Target, the bacterial arsenate reductase ArsC: MRTVAPDHLDNALSAGLQQGNQGNSAPTKKLLFVCIENSNRSQMSQAFAKMMGGENVDAYSAGSKPSGIVNPKAIAAMKELGYDLSTHDSKSLEEVKAFAPFDAVVTMGCGDACPWMPAKKFVDWEIPDPKHLEPAAFNIVRDIIQGKVKQLLLEI

Starting binder, a nanobody: QVQLVESGGGSVQAGGSLRLSCAASGSISDFYGMAWFRQAPGKGREGVAVIGGGARYRDAVKGRFTISQDNAKNTLYLQMNSLKPEDTAMYYCAAIVENVIFPFSELEEYADYWGQGTQVTVSS

Predicted starting complex, target first:
């Protein structure tokens, strides 16, 4: 009788893990997340991509008009999920252009000020700016971003 | 020396469609990007769409216009559907040769080669 003991999870896991270390490399996907200030939405997006994508993803973020500050509310919101966002910087598009080309460029609330560059995929997310929200409402936006990043990673 | 020549402009009623073409004298696959611009009378020239792998559109035309290119024919296209009177303008093809990142709103500053334009008139 073929039971669930040979679920074949071990076969898929063993093949993937053992091969990924030596001669077979999956191409790492480069993702760029852009909002206006690079203080909230794009920072949390970058963090979620790093948390969920691991070694398969190089995640970057930038602002079309960077504030120079990662919002303390975003730092607190991500700390609740075990990620230290205080290590991030608010960056301009100029500061990340050396990492082009990107596999996907994701923009949030910058309209026609959003960047253009050659990329395989452009995605625009209609995510409200949480800058002035109280923490409970801020965290709702954080959780929306988490879901969108999860879906993006399944599509790339 | 690259030459770009637009065609396919004309007059249509609102809700209509037009397809613009831009023939290039050089290989368009060698450009960093290609773009369509428009200029209404008395207004500044504005970017409409750009392509370089993926495509990006001005918000006002998103969902109605489609940019595409055919490298074998060395031709850039703009399919314009659901046309509105505010789409009335001279339309220009342009090429971008430098590998730079910039806001879409600044697209004109990075276009290196330009066509002479083709008129699109949308009547109400």
């Amino acid at each position: 009788m073929r039971t669930v003991a040979p679920d074949h999870l071990d076969n898929a896991l063993s093949a993937g893990l053992q091969q990924g270390n030596q001669g077979n490399s999956a191409p790492t996907k480069k993702l760029l997340f852009v909002c206006i200030e690079n203080s909230n939405r794009s920072q949390m997006s970058q963090a979620f991509a790093k948390m969920m994508g691991g070694e398969n993803v190089d995640a970057y973020s930038a602002g079309s008009k960077p504030s120079g500050i990662v919002n303390p509310k975003a730092i607190a919101a991500m700390k609740e999920l075990g990620y230290d966002l205080s290590t991030h910087d608010s960056k301009s598009l100029e500061e990340v252009k050396a990492f082009a080309p990107f596999d996907a460029v994701v923009t949030m609330g910058c309209g026609d000020a959003c960047p253009w560059m050659p990329a395989k995929k452009f995605v625009d997310w209609e995510i409200p700016d949480p800058k002035h929200l109280e923490p409970a409402a801020f965290n709702i936006v954080r959780d929306i971003i988490q879901g969108k990043v999860k879906q993006l990673l399944l599509e790339i | 020396q690259v030459q770009l020549v637009e065609s396919g402009g004309g007059s249509v009623q609102a809700g209509g469609s037009l397809r613009l073409s831009c023939a290039a004298s050089g290989s368009i696959s060698d450009f960093y990007g290609m773009a369509w611009f428009r200029q209404a009378p008395g207004k500044g020239r504005e970017g409409v769409a750009v392509i370089g792998g993926g495509a990006r559109y001005r918000d006002a035309v998103k969902g109605r216009f489609t940019i595409s290119q055919d490298n074998a024919k060395n031709t850039l296209y703009l399919q314009m559907n659901s046309l509105k009177p505010e789409d009335t303008a001279m339309y220009y093809c342009a090429a971008i040769v430098e590998n730079v990142i910039f806001p879409f709103s600044e697209l004109e500053e990075y276009a290196d080669y330009w066509g002479q334009g083709t008129q699109v008139t949308v009547s109400s």

The site centres on the loops and short strand from target Asp112 to Ala119. Binder Tyr32 in CDR1, Val50 and Arg56 in CDR2, and Phe102 in CDR3 gather around target Trp116, while CDR3 pairs its backbone with target Asp112, Cys114 and Trp116. Numbering is sequential along each chain, without an antibody scheme. All structures and binding effects here are computed predictions, not laboratory measurements.

## Variant 1

Bottom line on methionine in place of Arg56 and glycine in place of Ser105: improved predicted binding. Binder Arg56 hydrogen-bonds to the backbone of target Gly111, whereas methionine lies against target Cys114, Trp116 and Phe122, a nonpolar patch that plausibly suits it. Binder Gly105 keeps the backbone bond to target Asp112, though the pose shifts and binder Arg58 loses its salt bridge there. Both mutations carry forward.

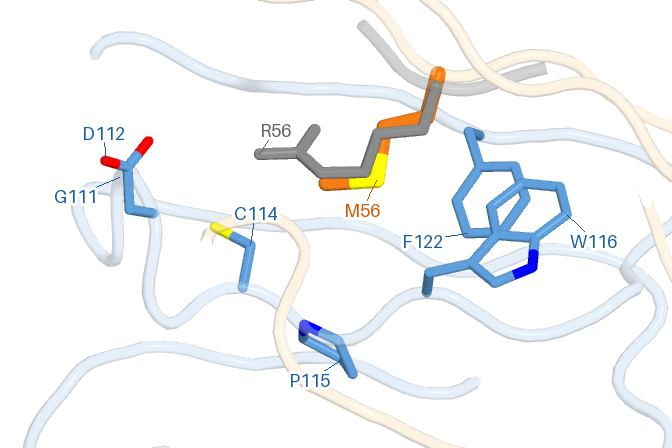
Methionine (orange) in place of Arg56 (gray), with target residues including Cys114, Trp116 and Phe122 (blue). The close-ups each come from a single predicted structure, whose polar contacts are dashed; some don't hold up in repeat predictions, and the text doesn't count them.

## Variant 2

The modelled complex suggests that tyrosine in place of Phe102 with alanine in place of Glu109 loosens binding relative to the best design so far. The tyrosine retains the backbone bond to target Trp116 but stops packing against it, a possible cost. Binder position 109 has no lasting contact either way. Neither mutation is kept.

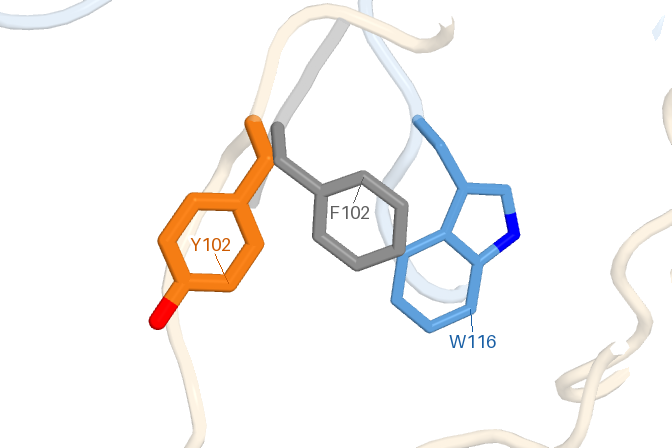
Tyrosine in place of Phe102, beside target Trp116.

## Variant 3

Here the mutations are isoleucine in place of Gly54 and tyrosine in place of Phe104: predicted binding worsens sharply. The original residues make backbone bonds, the glycine with target Ala119 and the phenylalanine with target Asp112 and Cys114. The variant cannot be placed reliably, so its contacts offer no explanation. It is dropped.

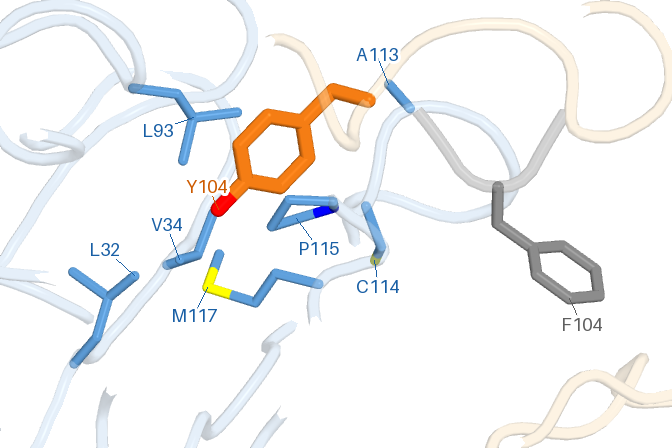
Tyrosine in place of Phe104, overlaid on the earlier pose near target Leu93, Cys114 and Pro115.

## Variant 4

Serine in place of both Tyr32 and Val100 leaves the nanobody a stronger predicted binder. The valine only grazes target Trp116, while binder Ser100 offers a hydrogen bond to target Lys97. Binder Ser32 gives up most of the tyrosine's contact with target Pro118. Elsewhere, binder Gly54 gains a backbone bond to target Lys120 and binder Leu107 meets target Trp116, so the smaller side chains may let the loops settle closer. Both carry forward.

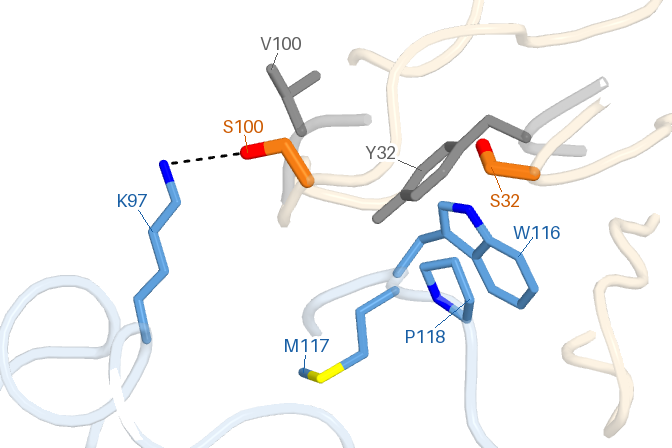
Serines in place of Val100 and Tyr32, with target Lys97, Trp116 and Pro118.

## Variant 5

Bottom line on valine in place of Ala55 and tyrosine in place of Met56: much poorer predicted binding. The alanine hardly reaches target Phe122, but the methionine fits among target Cys114, Pro115, Trp116 and Phe122. A rigid ring may crowd that patch, though no dependable pose emerges to check this. Neither is kept.

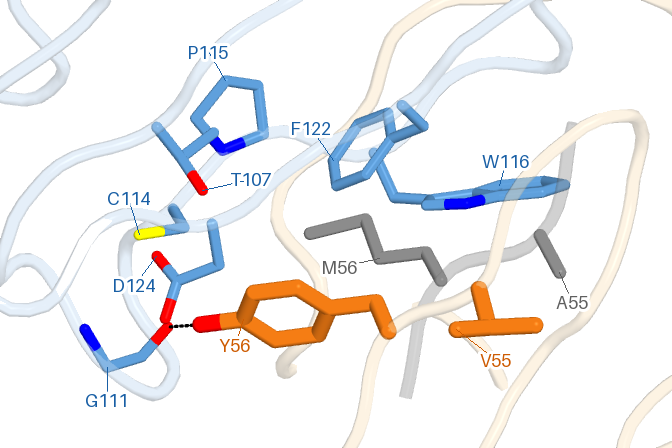
Tyrosine in place of Met56 and valine in place of Ala55, near target Trp116 and Phe122.

## Variant 6

Modelling suggests that serine in place of Gly54 with glycine in place of Ser100 weakens binding. Binder Ser54 still bonds to target Ala119 and Lys120 and adds contact with target Phe122, but its Lys120 link is no longer between backbones. Binder Gly100 has no hydroxyl for target Lys97, and binder Phe104 loses its backbone bond to target Asp112. The best design so far stands.

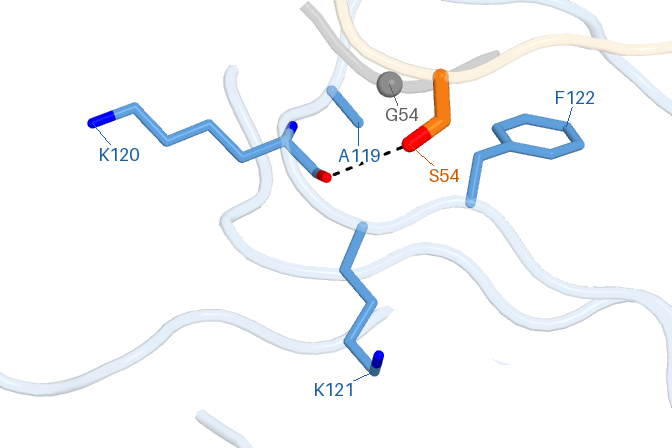
Serine in place of Gly54, beside target Ala119, Lys120 and Phe122.

## Variant 7

This variant has phenylalanine in place of Ser32 and glycine in place of Ile101: predicted binding worsens. The ring, like the serine, only brushes target Trp116 and Pro118. Removing the isoleucine sacrifices packing against target Lys97 and Met117, a likely cost, and the hydrogen bonds to target Lys97 and Lys120 also go. Both mutations are dropped.

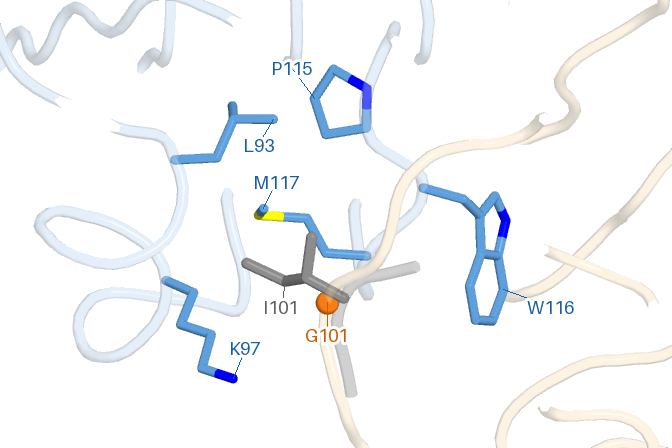
Glycine in place of Ile101, with target Leu93, Lys97 and Met117.

## Variant 8

Alanine in place of Gly54 with arginine in place of Met56 leaves a far weaker predicted binder. The alanine touches target Lys120, Lys121 and Phe122 but loses the backbone bond to Lys120. The arginine misses target Pro115 and brings charge to a nonpolar patch, probably a poor trade. Neither is kept.

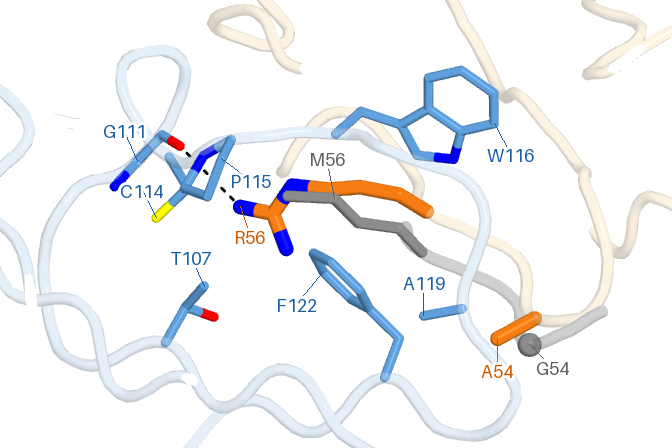
Arginine in place of Met56 and alanine in place of Gly54, near target Trp116, Ala119 and Phe122.

## Variant 9

Bottom line on asparagine in place of Gly52 and aspartate in place of Asn99: poorer predicted binding. Binder position 52 exchanges a backbone bond to target Ala119 for contact with target Trp116, and the aspartate rests more fully on target Pro118. Bonds to target Lys97 and Lys120 vanish too, and the added packing apparently fails to compensate. The variant is dropped.

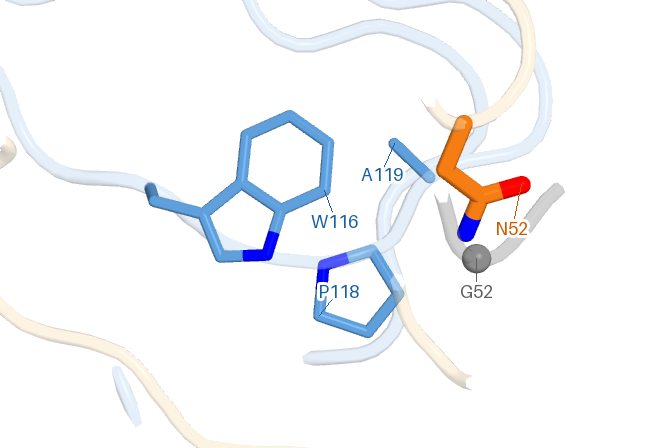
Asparagine in place of Gly52, with target Trp116, Pro118 and Ala119.

## Variant 10

The model suggests that proline in place of Arg58, tryptophan in place of Asn99 and tyrosine in place of Phe102 together tighten binding. Where the asparagine skims target Pro118, the broad indole covers target Lys97, Ala100 and Pro118, although binder Ser100 loses its bond to that lysine. Binder Tyr102 this time preserves both packing and backbone bonding with target Trp116, and binder position 58 remains without steady contact. The tryptophan makes the clearest new contacts, but its share is not isolated. All three carry forward.

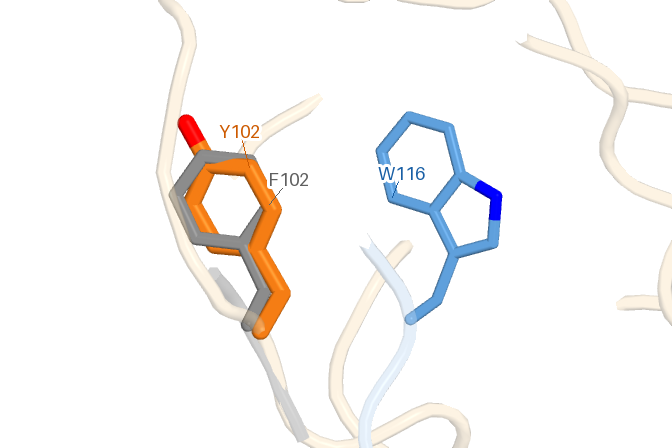
Tyrosine in place of Phe102, with target Trp116.

## Variant 11

Here arginine stands in place of Met56 and asparagine in place of Trp99: predicted binding falls steeply. The arginine hydrogen-bonds to target Thr107 but leaves target Cys114 and Pro115, while the asparagine holds only target Pro118. Binder Phe104 also loses its bond to target Asp112. The new polar contact seems insufficient to offset these losses, and neither mutation is kept.

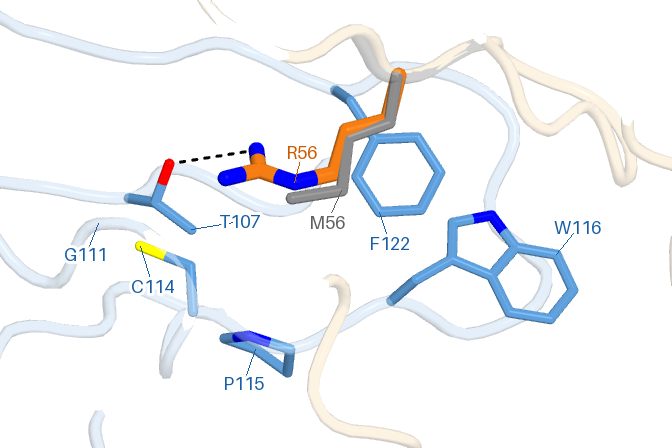
Arginine in place of Met56, near target Thr107, Trp116 and Phe122.

## Variant 12

Phenylalanine in place of Met56 with lysine in place of Phe104 makes a much weaker predicted binder. One stiffens the side chain facing target Trp116 and Phe122, and the other puts charge in the segment paired with target Asp112 and Cys114. Without a trustworthy pose, the cause stays open. Both are dropped.

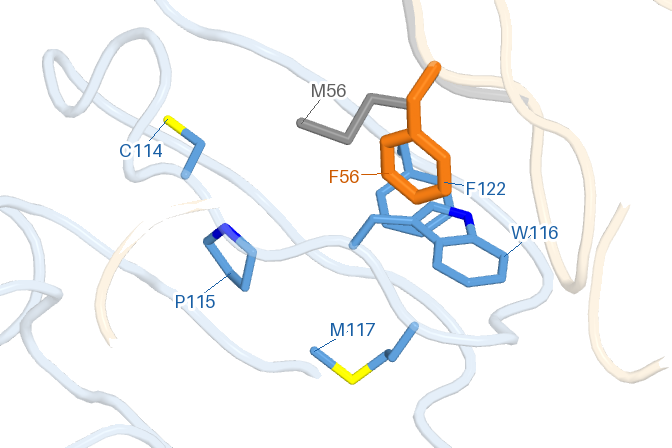
Phenylalanine in place of Met56, overlaid on the earlier pose near target Trp116 and Phe122.

## Variant 13

Bottom line on valine in place of Phe104 and histidine in place of Gly105: far poorer predicted binding. The histidine touches and hydrogen-bonds to target Asp112, but both positions lose their backbone pairing with the target, and binder Tyr102 no longer packs against target Trp116. CDR3 appears less well seated. The best design so far stands.

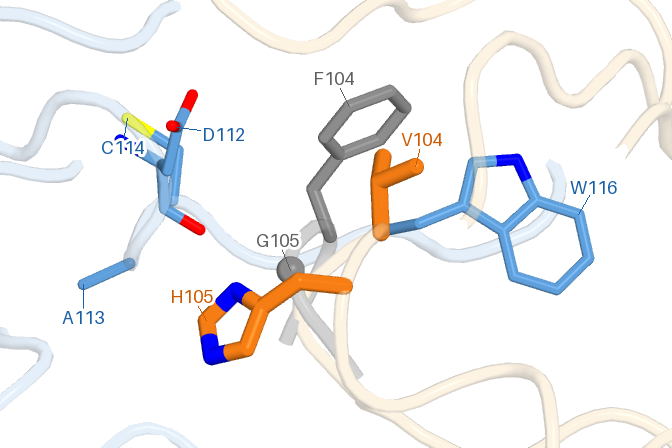
Valine in place of Phe104 and histidine in place of Gly105, with target Asp112, Cys114 and Trp116.

## Variant 14

The modelled complex suggests that tryptophan in place of Ser32, tyrosine in place of Ser100 and glycine in place of Leu107 greatly loosen binding. Binder Trp32 lands on target Lys97, Ala100 and Pro118, perhaps competing with binder Trp99. The tyrosine makes only glancing contact, and the glycine forfeits the leucine's hold on target Trp116. The pose shifts, and CDR2 loses backbone bonds to target Ala119 and Lys120. None is kept.

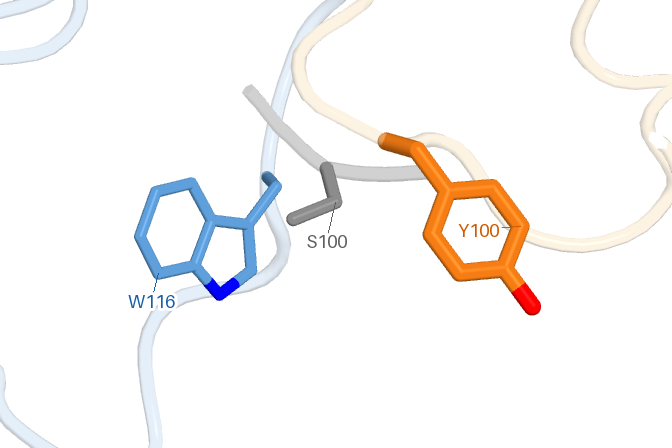
Tyrosine in place of Ser100 near target Trp116, with the old binder overlaid on the new pose.

## Variant 15

The mutations here are arginine in place of Met56 and aspartate in place of Trp99: predicted binding worsens greatly. The arginine bonds to target Thr107 but abandons the methionine's nonpolar patch, and the aspartate packs only against target Pro118. Binder Ser100 regains its bond to target Lys97, apparently too little to replace that packing. Both mutations are dropped.

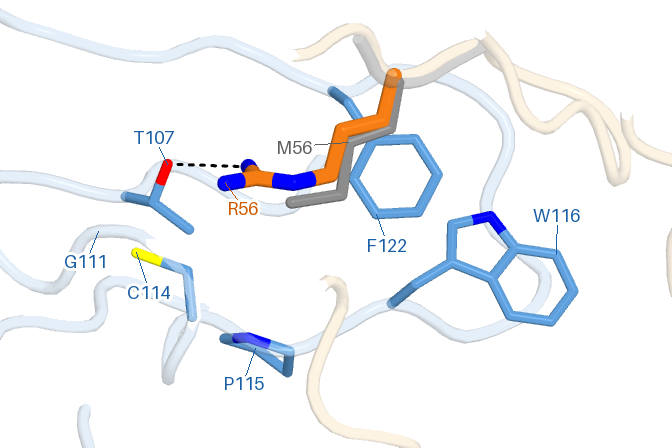
Arginine in place of Met56, with target Thr107, Cys114, Trp116 and Phe122.

## The resulting design

Variant 10 is the best overall and is predicted to bind far better than the start. It carries Ser32, Met56, Pro58, Trp99, Ser100, Tyr102 and Gly105, and its interface is modelled with confidence.

Final sequence: QVQLVESGGGSVQAGGSLRLSCAASGSISDFSGMAWFRQAPGKGREGVAVIGGGAMYPDAVKGRFTISQDNAKNTLYLQMNSLKPEDTAMYYCAAIVEWSIYPFGELEEYADYWGQGTQVTVSS

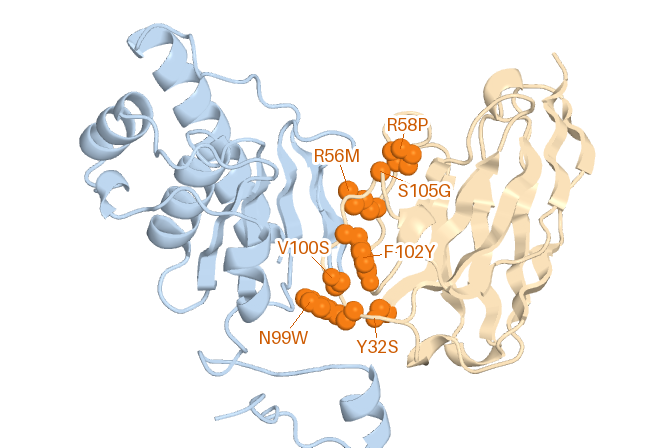
The final complex, with the target pale blue, the binder pale orange and side chains changed from the start as orange spheres.

## What this target wants

The predictions favor nonpolar packing around target Trp116, supplied by binder Val50, Met56, Ile96, Tyr102 and Leu107. Flexible methionine suits binder position 56, a broad aromatic at 99 covers target Lys97, Ala100 and Pro118, and an aliphatic side chain at 101 meets target Leu93 and Met117.

They also favor backbone pairing on either side: binder Gly52 and Gly54 along target Ala119 and Lys120, and binder Tyr102, Phe104 and Gly105 along target Trp116, Cys114 and Asp112. Binder Lys62 adds a salt bridge to target Asp124, and small serines suffice at binder positions 32 and 100.

Because the mutations come in groups, individual preferences remain inferences. On the binder, the predictions argue against arginine or rings at 56, side chains at 52 and 54, replacing Phe104, and trimming Trp99, Ile101 or Leu107.